# Mutating a minibinder against a HEPN AbiU2-like protein

The surface covered by this binder combined helices and loops. One part was a helix ending in charged side chains and running into a loop. The other mixed acidic and hydrophobic residues beside an extended stretch of exposed backbone. Both belonged to a HEPN AbiU2-like domain-containing protein from Gammaproteobacteria.

Target sequence: MNHSVLGFTEEGLTRSLSYSGFVLLAFELVKSLIVEPIKLFYRDTTFHSGPFKSYEHDVRSRHKNEFEACLLYLRDFMNAIDSDDMASIQALRKHRNELAHNLPKHLHSLDIASHRELLERVDRALFKLSNYRTYMEIGNDPEFRGLGIDWGTVYGTEYMIFKEVIEKVRVIQEQEP

Starting minibinder, 64 residues: MKRRNYRLRVDRIQPDPENPDYVLALVFVDRLDARGRVLGTSSFVIAVRNTPAALAKLARMIGR

Co-folded model of the target and the binder:
């Protein structure tokens, strides 16, 4: 028996709200994993010559929106991600915006399971970026020689948090209404 | 471009719950200015092979 005239069950409503909350959090983690490292690079490095000038010149000039500017910088200037990676991350952003702006409208029609492939693609793209950054930050340090580190598997702890969030979402996606 | 000084710290080591052939180490990187002041800190997880030699070296890095 339905527990609501509007057709909501307690379980269904809770699942939709939990999914939406996790997507919102996942996107904030994405921003912090992508945007903050670039800002720190420009703040903490002295450039004497070469291609780097300033955060404003190299990054913010690429787009009005800071997040989009950072993605373009990573794709076009640093070659750290490709167009498929960028498209996956932008699709998550679009999905988050839809949820954030229109949540009551979406609670009845939210097809949680249909977004599984999107979240898998984003997970892979963000691992790639986090692995790249980790190697760039510490991969050549002599302290780590001789430890048998698999540099293909290392990552930053913000990606670890993202993995935990996405795993909770996957559990929700596998639940039957 | 000139890389700034940094300091590595290993905070903790734990078995990898998904792969017992490895231990996970939490590494902090303190970014330093020219005077040695901390500008910011990043953290990373590395998977280190669970061998006696690797564990001994990793243990010497803890607590720096």
């Amino acid at each position: 028996m339905n527990h609501s005239v509007l057709g909501f069950t307690e379980e269904g409503l809770t699942r939709s709200l939990s999914y939406s909350g996790f997507v919102l959090l996942a996107f904030e983690l994405v921003k912090s994993l992508i945007v903050e490292p670039i800002k720190l690079f420009y703040r903490d490095t002295t450039f004497h010559s070469g291609p780097f000038k300033s955060y404003e010149h190299d990054v913010r000039s690429r787009h009005k929106n800071e997040f989009e500017a950072c993605l373009l910088y990573l794709r076009d200037f640093m070659n750290a991600i490709d167009s498929d990676d960028m498209a996956s991350i932008q699709a998550l952003r679009k999905h988050r915006n839809e949820l954030a702006h229109n949540l009551p409208k979406h609670l009845h029609s939210l097809d949680i399971a249909s977004h599984r492939e999107l979240l898998e693609r984003v997970d892979r793209a963000l691992f790639k970026l986090s692995n790249y950054r980790t190697y760039m930050e510490i991969g050549n340090d002599p302290e780590f020689r001789g430890l048998g580190i698999d540099w293909g598997t290392v990552y930053g702890t913000e990606y670890m948090i993202f993995k935990e969030v996405i795993e909770k979402v996957r559990v929700i996606q596998e639940q039957e209404p | 471009m000139k890389r700034r000084n940094y300091r590595l710290r290993v905070d903790r080591i734990q078995p990898d719950p998904e792969n017992p052939d490895y231990v996970l180490a939490l590494v902090f990187v303190d970014r330093l200015d020219a005077r040695g002041r901390v500008l910011g800190t990043s953290s990373f997880v590395i998977a280190v092979r669970n061998t006696p030699a690797a564990l001994a070296k990793l243990a010497r890095m803890i607590g720096r």

All structures and binding outcomes described here were computed, and none was measured in an experiment.

In the starting model, the binder's third strand paired with the backbone of target Y155 and T157. Side chains from its strands and helix gathered around target F144 and L147, while its N-terminal loop lay along target D44 to F47. Each mutant was made from the best design so far and compared with it, and mutations were carried forward only when they improved the prediction.

## R4P + L39I

The first mutant, R4P + L39I, was predicted to be harmful. R4, in the binder's N-terminal loop, had rested against target D44, which proline only grazed. On the third strand, isoleucine lost the faint contact that L39 had made with target R43. Removing a positive charge beside an aspartate may have mattered, although neither mutation was tested alone.

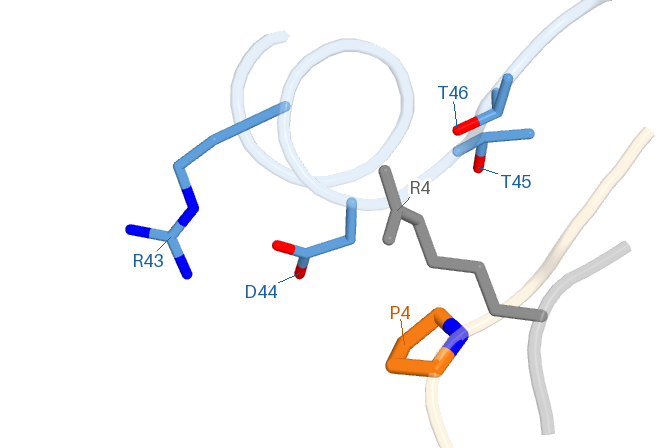
R4P near target R43, D44, T45 and T46, with the old side chain in gray, the new one in orange and target residues in blue. Here and below, any dashes link polar atoms that lie close in one sampled model; the text goes by what most predictions agree on, which may be fewer bonds.

## R4N + I46M

R4N + I46M came out behind in the prediction. Asparagine stayed against target D44 and added hydrogen bonds to its backbone. On the binder's third strand, methionine touched target F144, I149 and V154, just as isoleucine had. These contacts did not explain the setback.

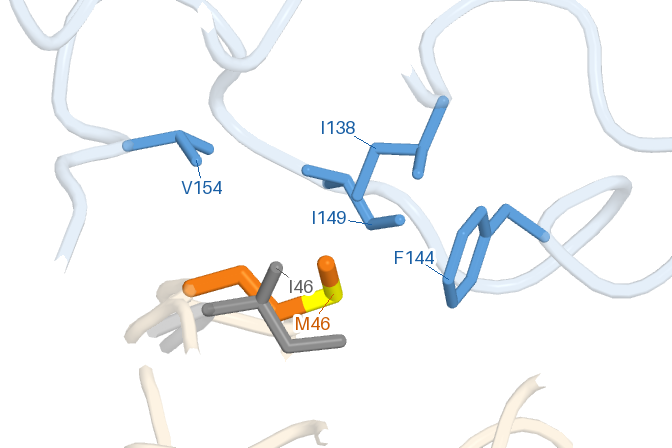
I46M among target I138, F144, I149 and V154.

## R31E

R31E, a charge reversal on the binder's second strand, was expected to reduce affinity. Arginine had sat near the target's positive R43 and R133, but it had also formed a salt bridge with D44 and leaned on L40. Glutamate bridged to target R43 instead, lost the L40 contact and brought a negative charge close to D44. Relieving one repulsion apparently created another, with less packing to compensate.

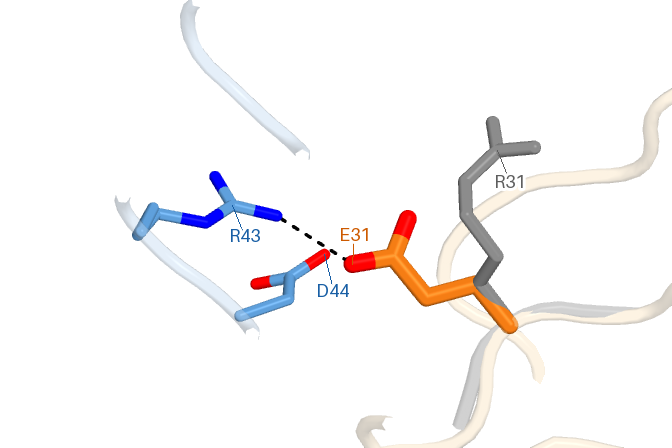
R31E beside target R43 and D44, with the old binder superimposed on the new pose.

## R4Q + L26H

Together, R4Q + L26H were predicted to be deleterious. Glutamine only brushed target D44 and T46, and histidine on the binder's second strand gave up leucine's marginal contact with target T157. Like the earlier replacements of binder R4, this one removed a positive charge. That suggested a role for arginine, though a second mutation clouded each comparison.

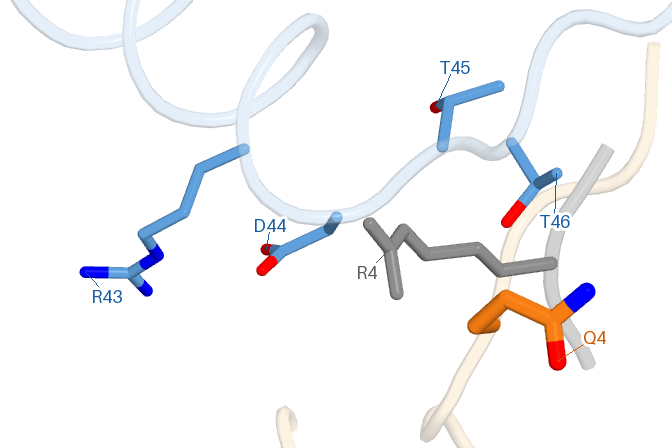
R4Q alongside target R43, D44, T45 and T46.

## V29T + F44M

The prediction put V29T + F44M behind the starting design. Threonine on the binder's second strand gained a hydrogen bond to target E137. On the third strand, methionine kept phenylalanine's contacts with target T134 and I138 but lost E137, and binder S42 switched its hydrogen bond from target R133 to E137. A flexible chain may have covered this helical surface less well than a flat ring.

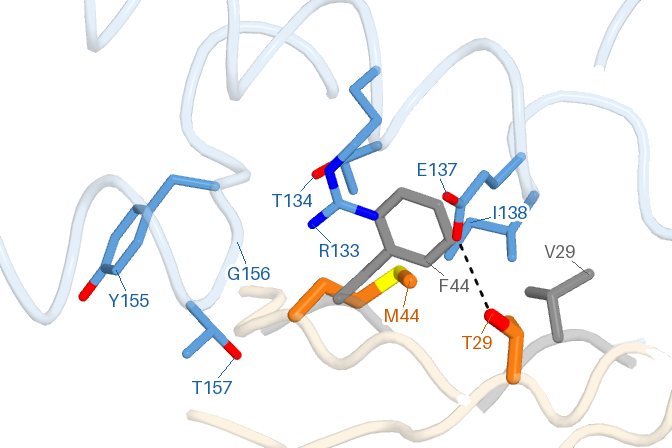
F44M and V29T with target R133, T134, E137, I138 and Y155 to T157.

## I46L + M61A

I46L + M61A was predicted to be harmful. Leucine still touched target F144 and V154 but traded I149 for I138. In the binder's helix, alanine was too short to maintain methionine's contact with target F144. Uncovering part of that aromatic ring was a plausible cost, inseparable here from the change of shape at binder position 46.

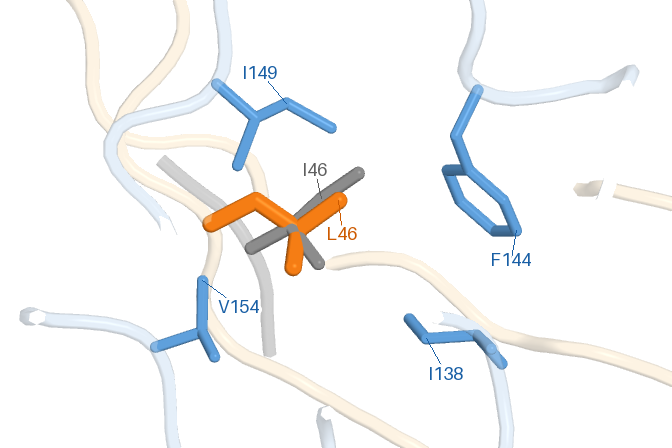
I46L among target I138, F144, I149 and V154.

## V45L

On the binder's third strand, V45L was predicted to be neutral and was not kept. Like valine, leucine lay against target Y155 and formed a backbone hydrogen bond with it. Such pairing runs through main-chain atoms, which probably left room for a slightly larger hydrophobic side chain.

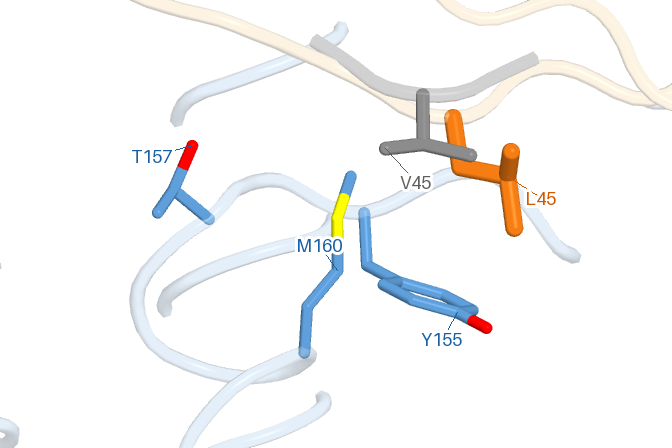
V45L next to target Y155, T157 and M160.

## V27I + M61V

V27I + M61V was expected to reduce affinity sharply. Binder V27, on the second strand, and M61, in the helix, had both touched target F144. The mutant could not be placed reliably on the target, so its contacts were unknown. Adding bulk at one position while shortening and branching the other may have spoiled the fit around the ring.

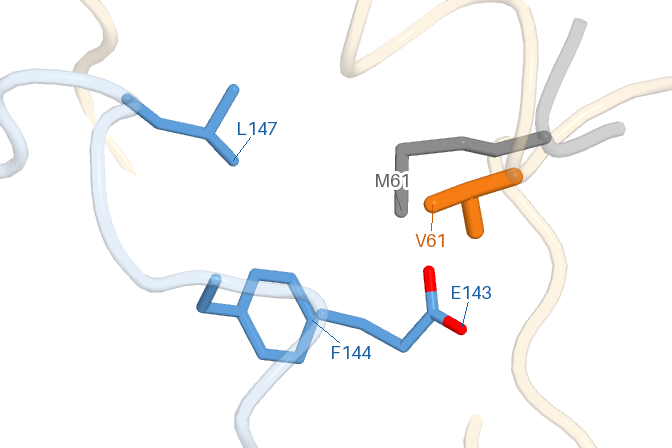
M61V with target E143, F144 and L147.

## A47E + K57E

The two glutamates of A47E + K57E were predicted to be deleterious as a pair. On the binder's third strand, E47 replaced alanine's glancing contacts with hydrogen bonds to target T153 and the backbone of D150, but it also approached D150's negative charge. In the helix, E57 stayed against target L147 while losing lysine's hydrogen bond to the backbone of target R145. The repulsion or the lost bond could have outweighed the gains.

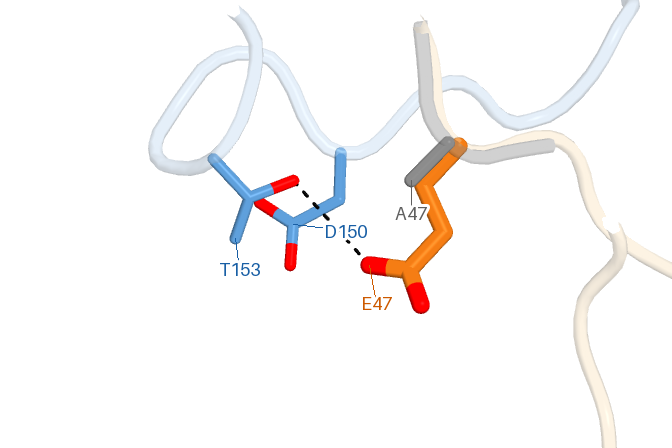
A47E beside target D150 and T153.

## V45T + K57V

V45T + K57V came out behind in the prediction. Threonine preserved both the backbone pairing and the packing with target Y155. Valine at binder position 57 still touched target L147 but could not bond to the R145 backbone, and binder A54 and L58 lost their hold on L147. The visible losses thus pointed to the helix, without proving K57V responsible.

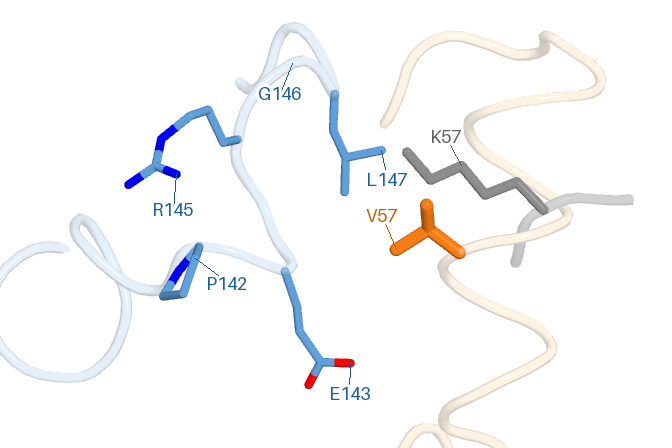
K57V near target P142, E143, R145, G146 and L147.

## V27M

By itself, V27M was predicted to be harmful. Methionine on the second strand touched target F144 as valine had, while binder L58 lost contact with target L147 and binder S42 lost its bond to target R133. Together with the earlier mutant containing V27I, this hinted at little spare room beside F144.

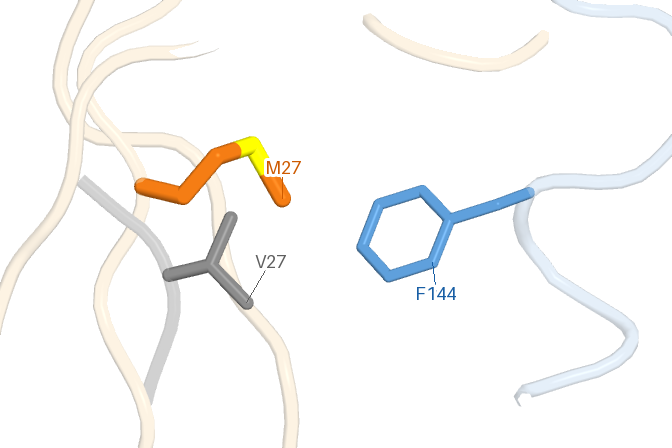
V27M against target F144.

## F44H

F44H was expected to enhance affinity, and this mutant became the best design so far. Phenylalanine on the third strand had rested on target T134, E137 and I138. Histidine lay against target R133, T134 and E137 and formed hydrogen bonds with the latter two, while binder S42 shifted its bond from R133 to E137. This largely polar patch seemed to suit a ring that could both cover the surface and bond to it.

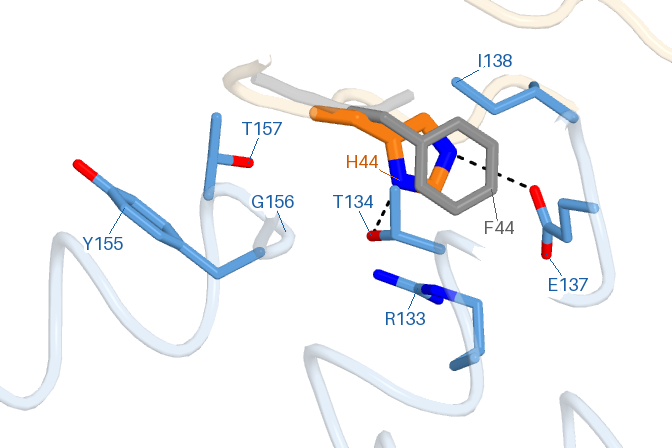
F44H with target R133, T134, E137, I138 and Y155 to T157.

## K2R + N5A

Added to the F44H design, K2R + N5A came out ahead in the prediction, and both mutations were carried forward. In that parent, binder K2 had only skimmed target T45. Arginine restored the backbone hydrogen bond with target T46 seen in the starting model, and binder R4 gained a salt bridge to target D44. Binder position 5 made no lasting contact before or after. The N-terminal loop may have settled better, through either mutation or both.

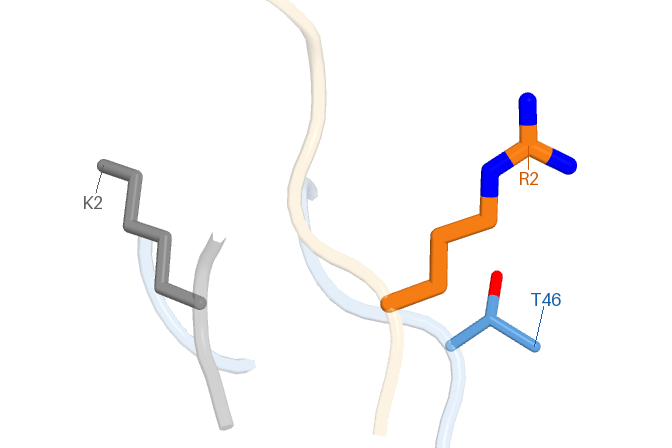
K2R beside target T46, with the old binder superimposed on the new pose.

## A47V

A47V was predicted to be harmless but offered no gain, so alanine stayed. By now binder A47 had a backbone hydrogen bond with target D150, and valine retained it. Binder R49 and A54 lost contacts around target L147 and G148 at no evident cost.

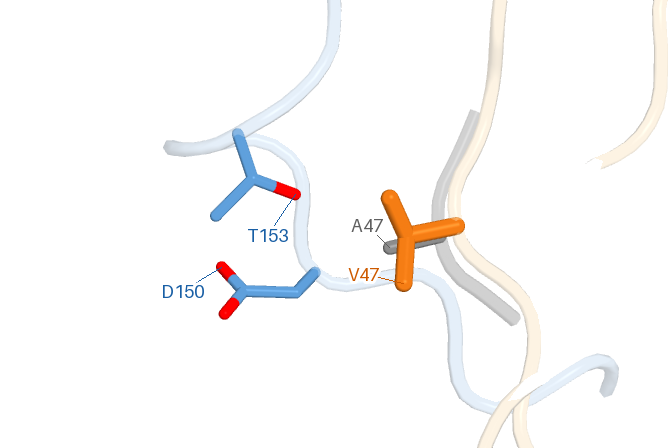
A47V beside target D150 and T153.

## R2I + H44F

With R2I + H44F, the design fell behind in the prediction. Isoleucine kept the backbone bond to target T46 and added contact with target H48. Phenylalanine covered target R133, T134, E137 and I138 but could not make histidine's hydrogen bonds, and binder S42 lost its bond to E137. This agreed with the earlier result for F44H alone, although R2I may have contributed.

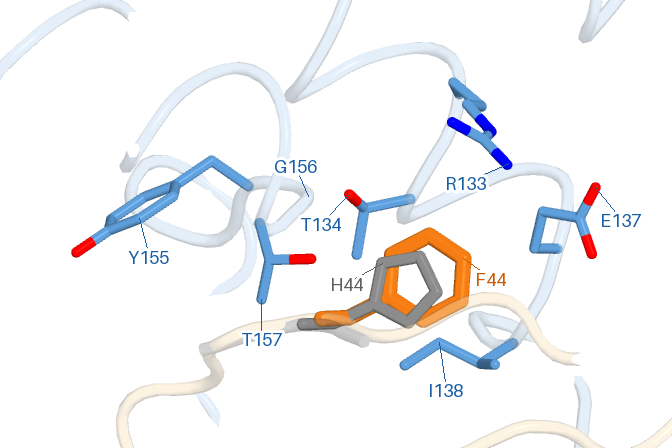
H44F with target R133, T134, E137, I138 and Y155 to T157.

## L8M + A47N

L8M + A47N came out about level in the prediction and was not adopted. On the binder's first strand, methionine kept target D141 and F144 as neighbors and exchanged E143 for I138. Asparagine lost alanine's backbone bond to target D150, but it lay against that residue and bonded to target T153. These exchanges may have been minor, or they may have offset each other.

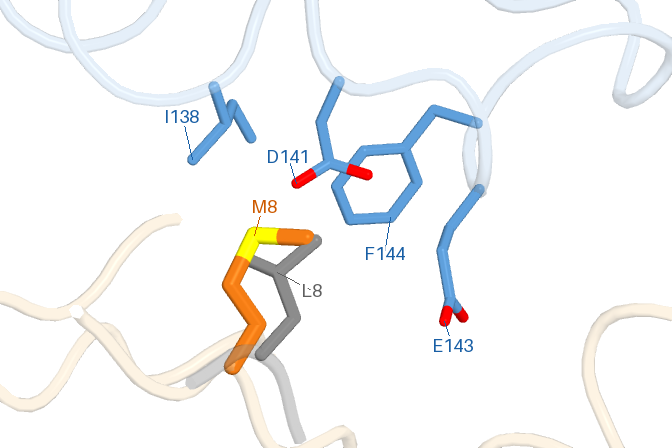
L8M among target I138, D141, E143 and F144.

## A47P + A56D

A47P + A56D was predicted to be beneficial, and both mutations were kept. Proline, which has no backbone NH, gave up the hydrogen bond to target D150 and nestled against target T153 and V154. Binder L8 and I46 gained contact with target I138, although I46 left F144. Position 56, in the binder's helix, had no stable target contact as either residue. Proline's packing and rigidity offered a plausible explanation, but an indirect effect of aspartate could not be excluded.

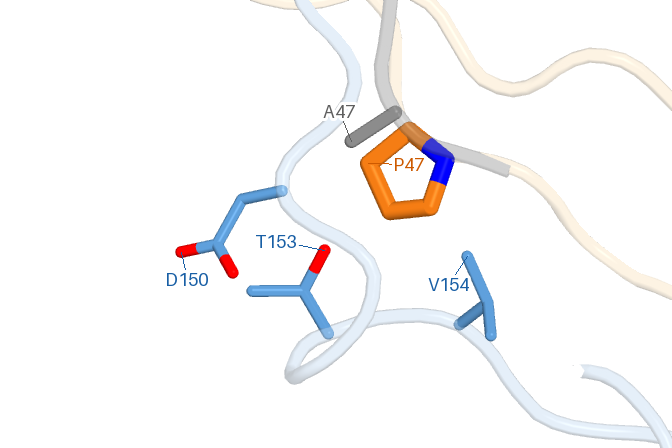
A47P next to target D150, T153 and V154.

## K2R + N5A + F44H + A47P + A56D

The best design overall carried these five mutations. It came out far ahead of the start in the prediction, and its interface was modelled with confidence.

Final sequence: MRRRAYRLRVDRIQPDPENPDYVLALVFVDRLDARGRVLGTSSHVIPVRNTPAALDKLARMIGR

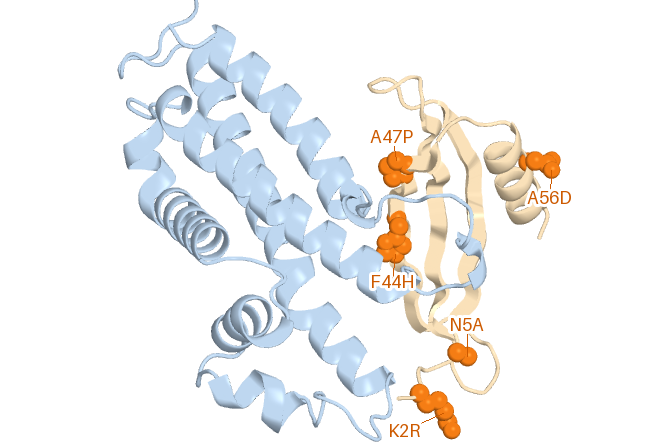
The whole final complex, with the target in pale blue, the binder in pale orange and side chains that differ from the start as orange spheres.

## What this target wants from a binder

The predictions favored a strand paired with target T157 and Y155 through the backbone of binder positions 43 and 45, with valine or leucine serving about equally at 45. The clearest side-chain preference was histidine at binder position 44, bonding to target T134 and E137. Position 47 tolerated several uncharged residues, and the best design placed proline there, against target T153 and V154.

Around target I138, F144 and L147, the favored designs held a hydrophobic set of binder residues: L8, V27, I46, V48 and M61. Beside them, binder K57 donated hydrogen bonds to the target backbone. At the other end of the interface, binder R2 paired with the backbone of target T46, and arginines at binder positions 4 and 31 formed salt bridges with target D44.

The predictions argued against methionine at binder position 27 and glutamate at 31. Less directly, through double mutants, they discouraged shortening M61, replacing R4, I46 or K57, and placing an acid beside target D150. Extra hydrogen bonds did not guarantee a better prediction, and the clearest gain came where a side chain added them while still packing against the target.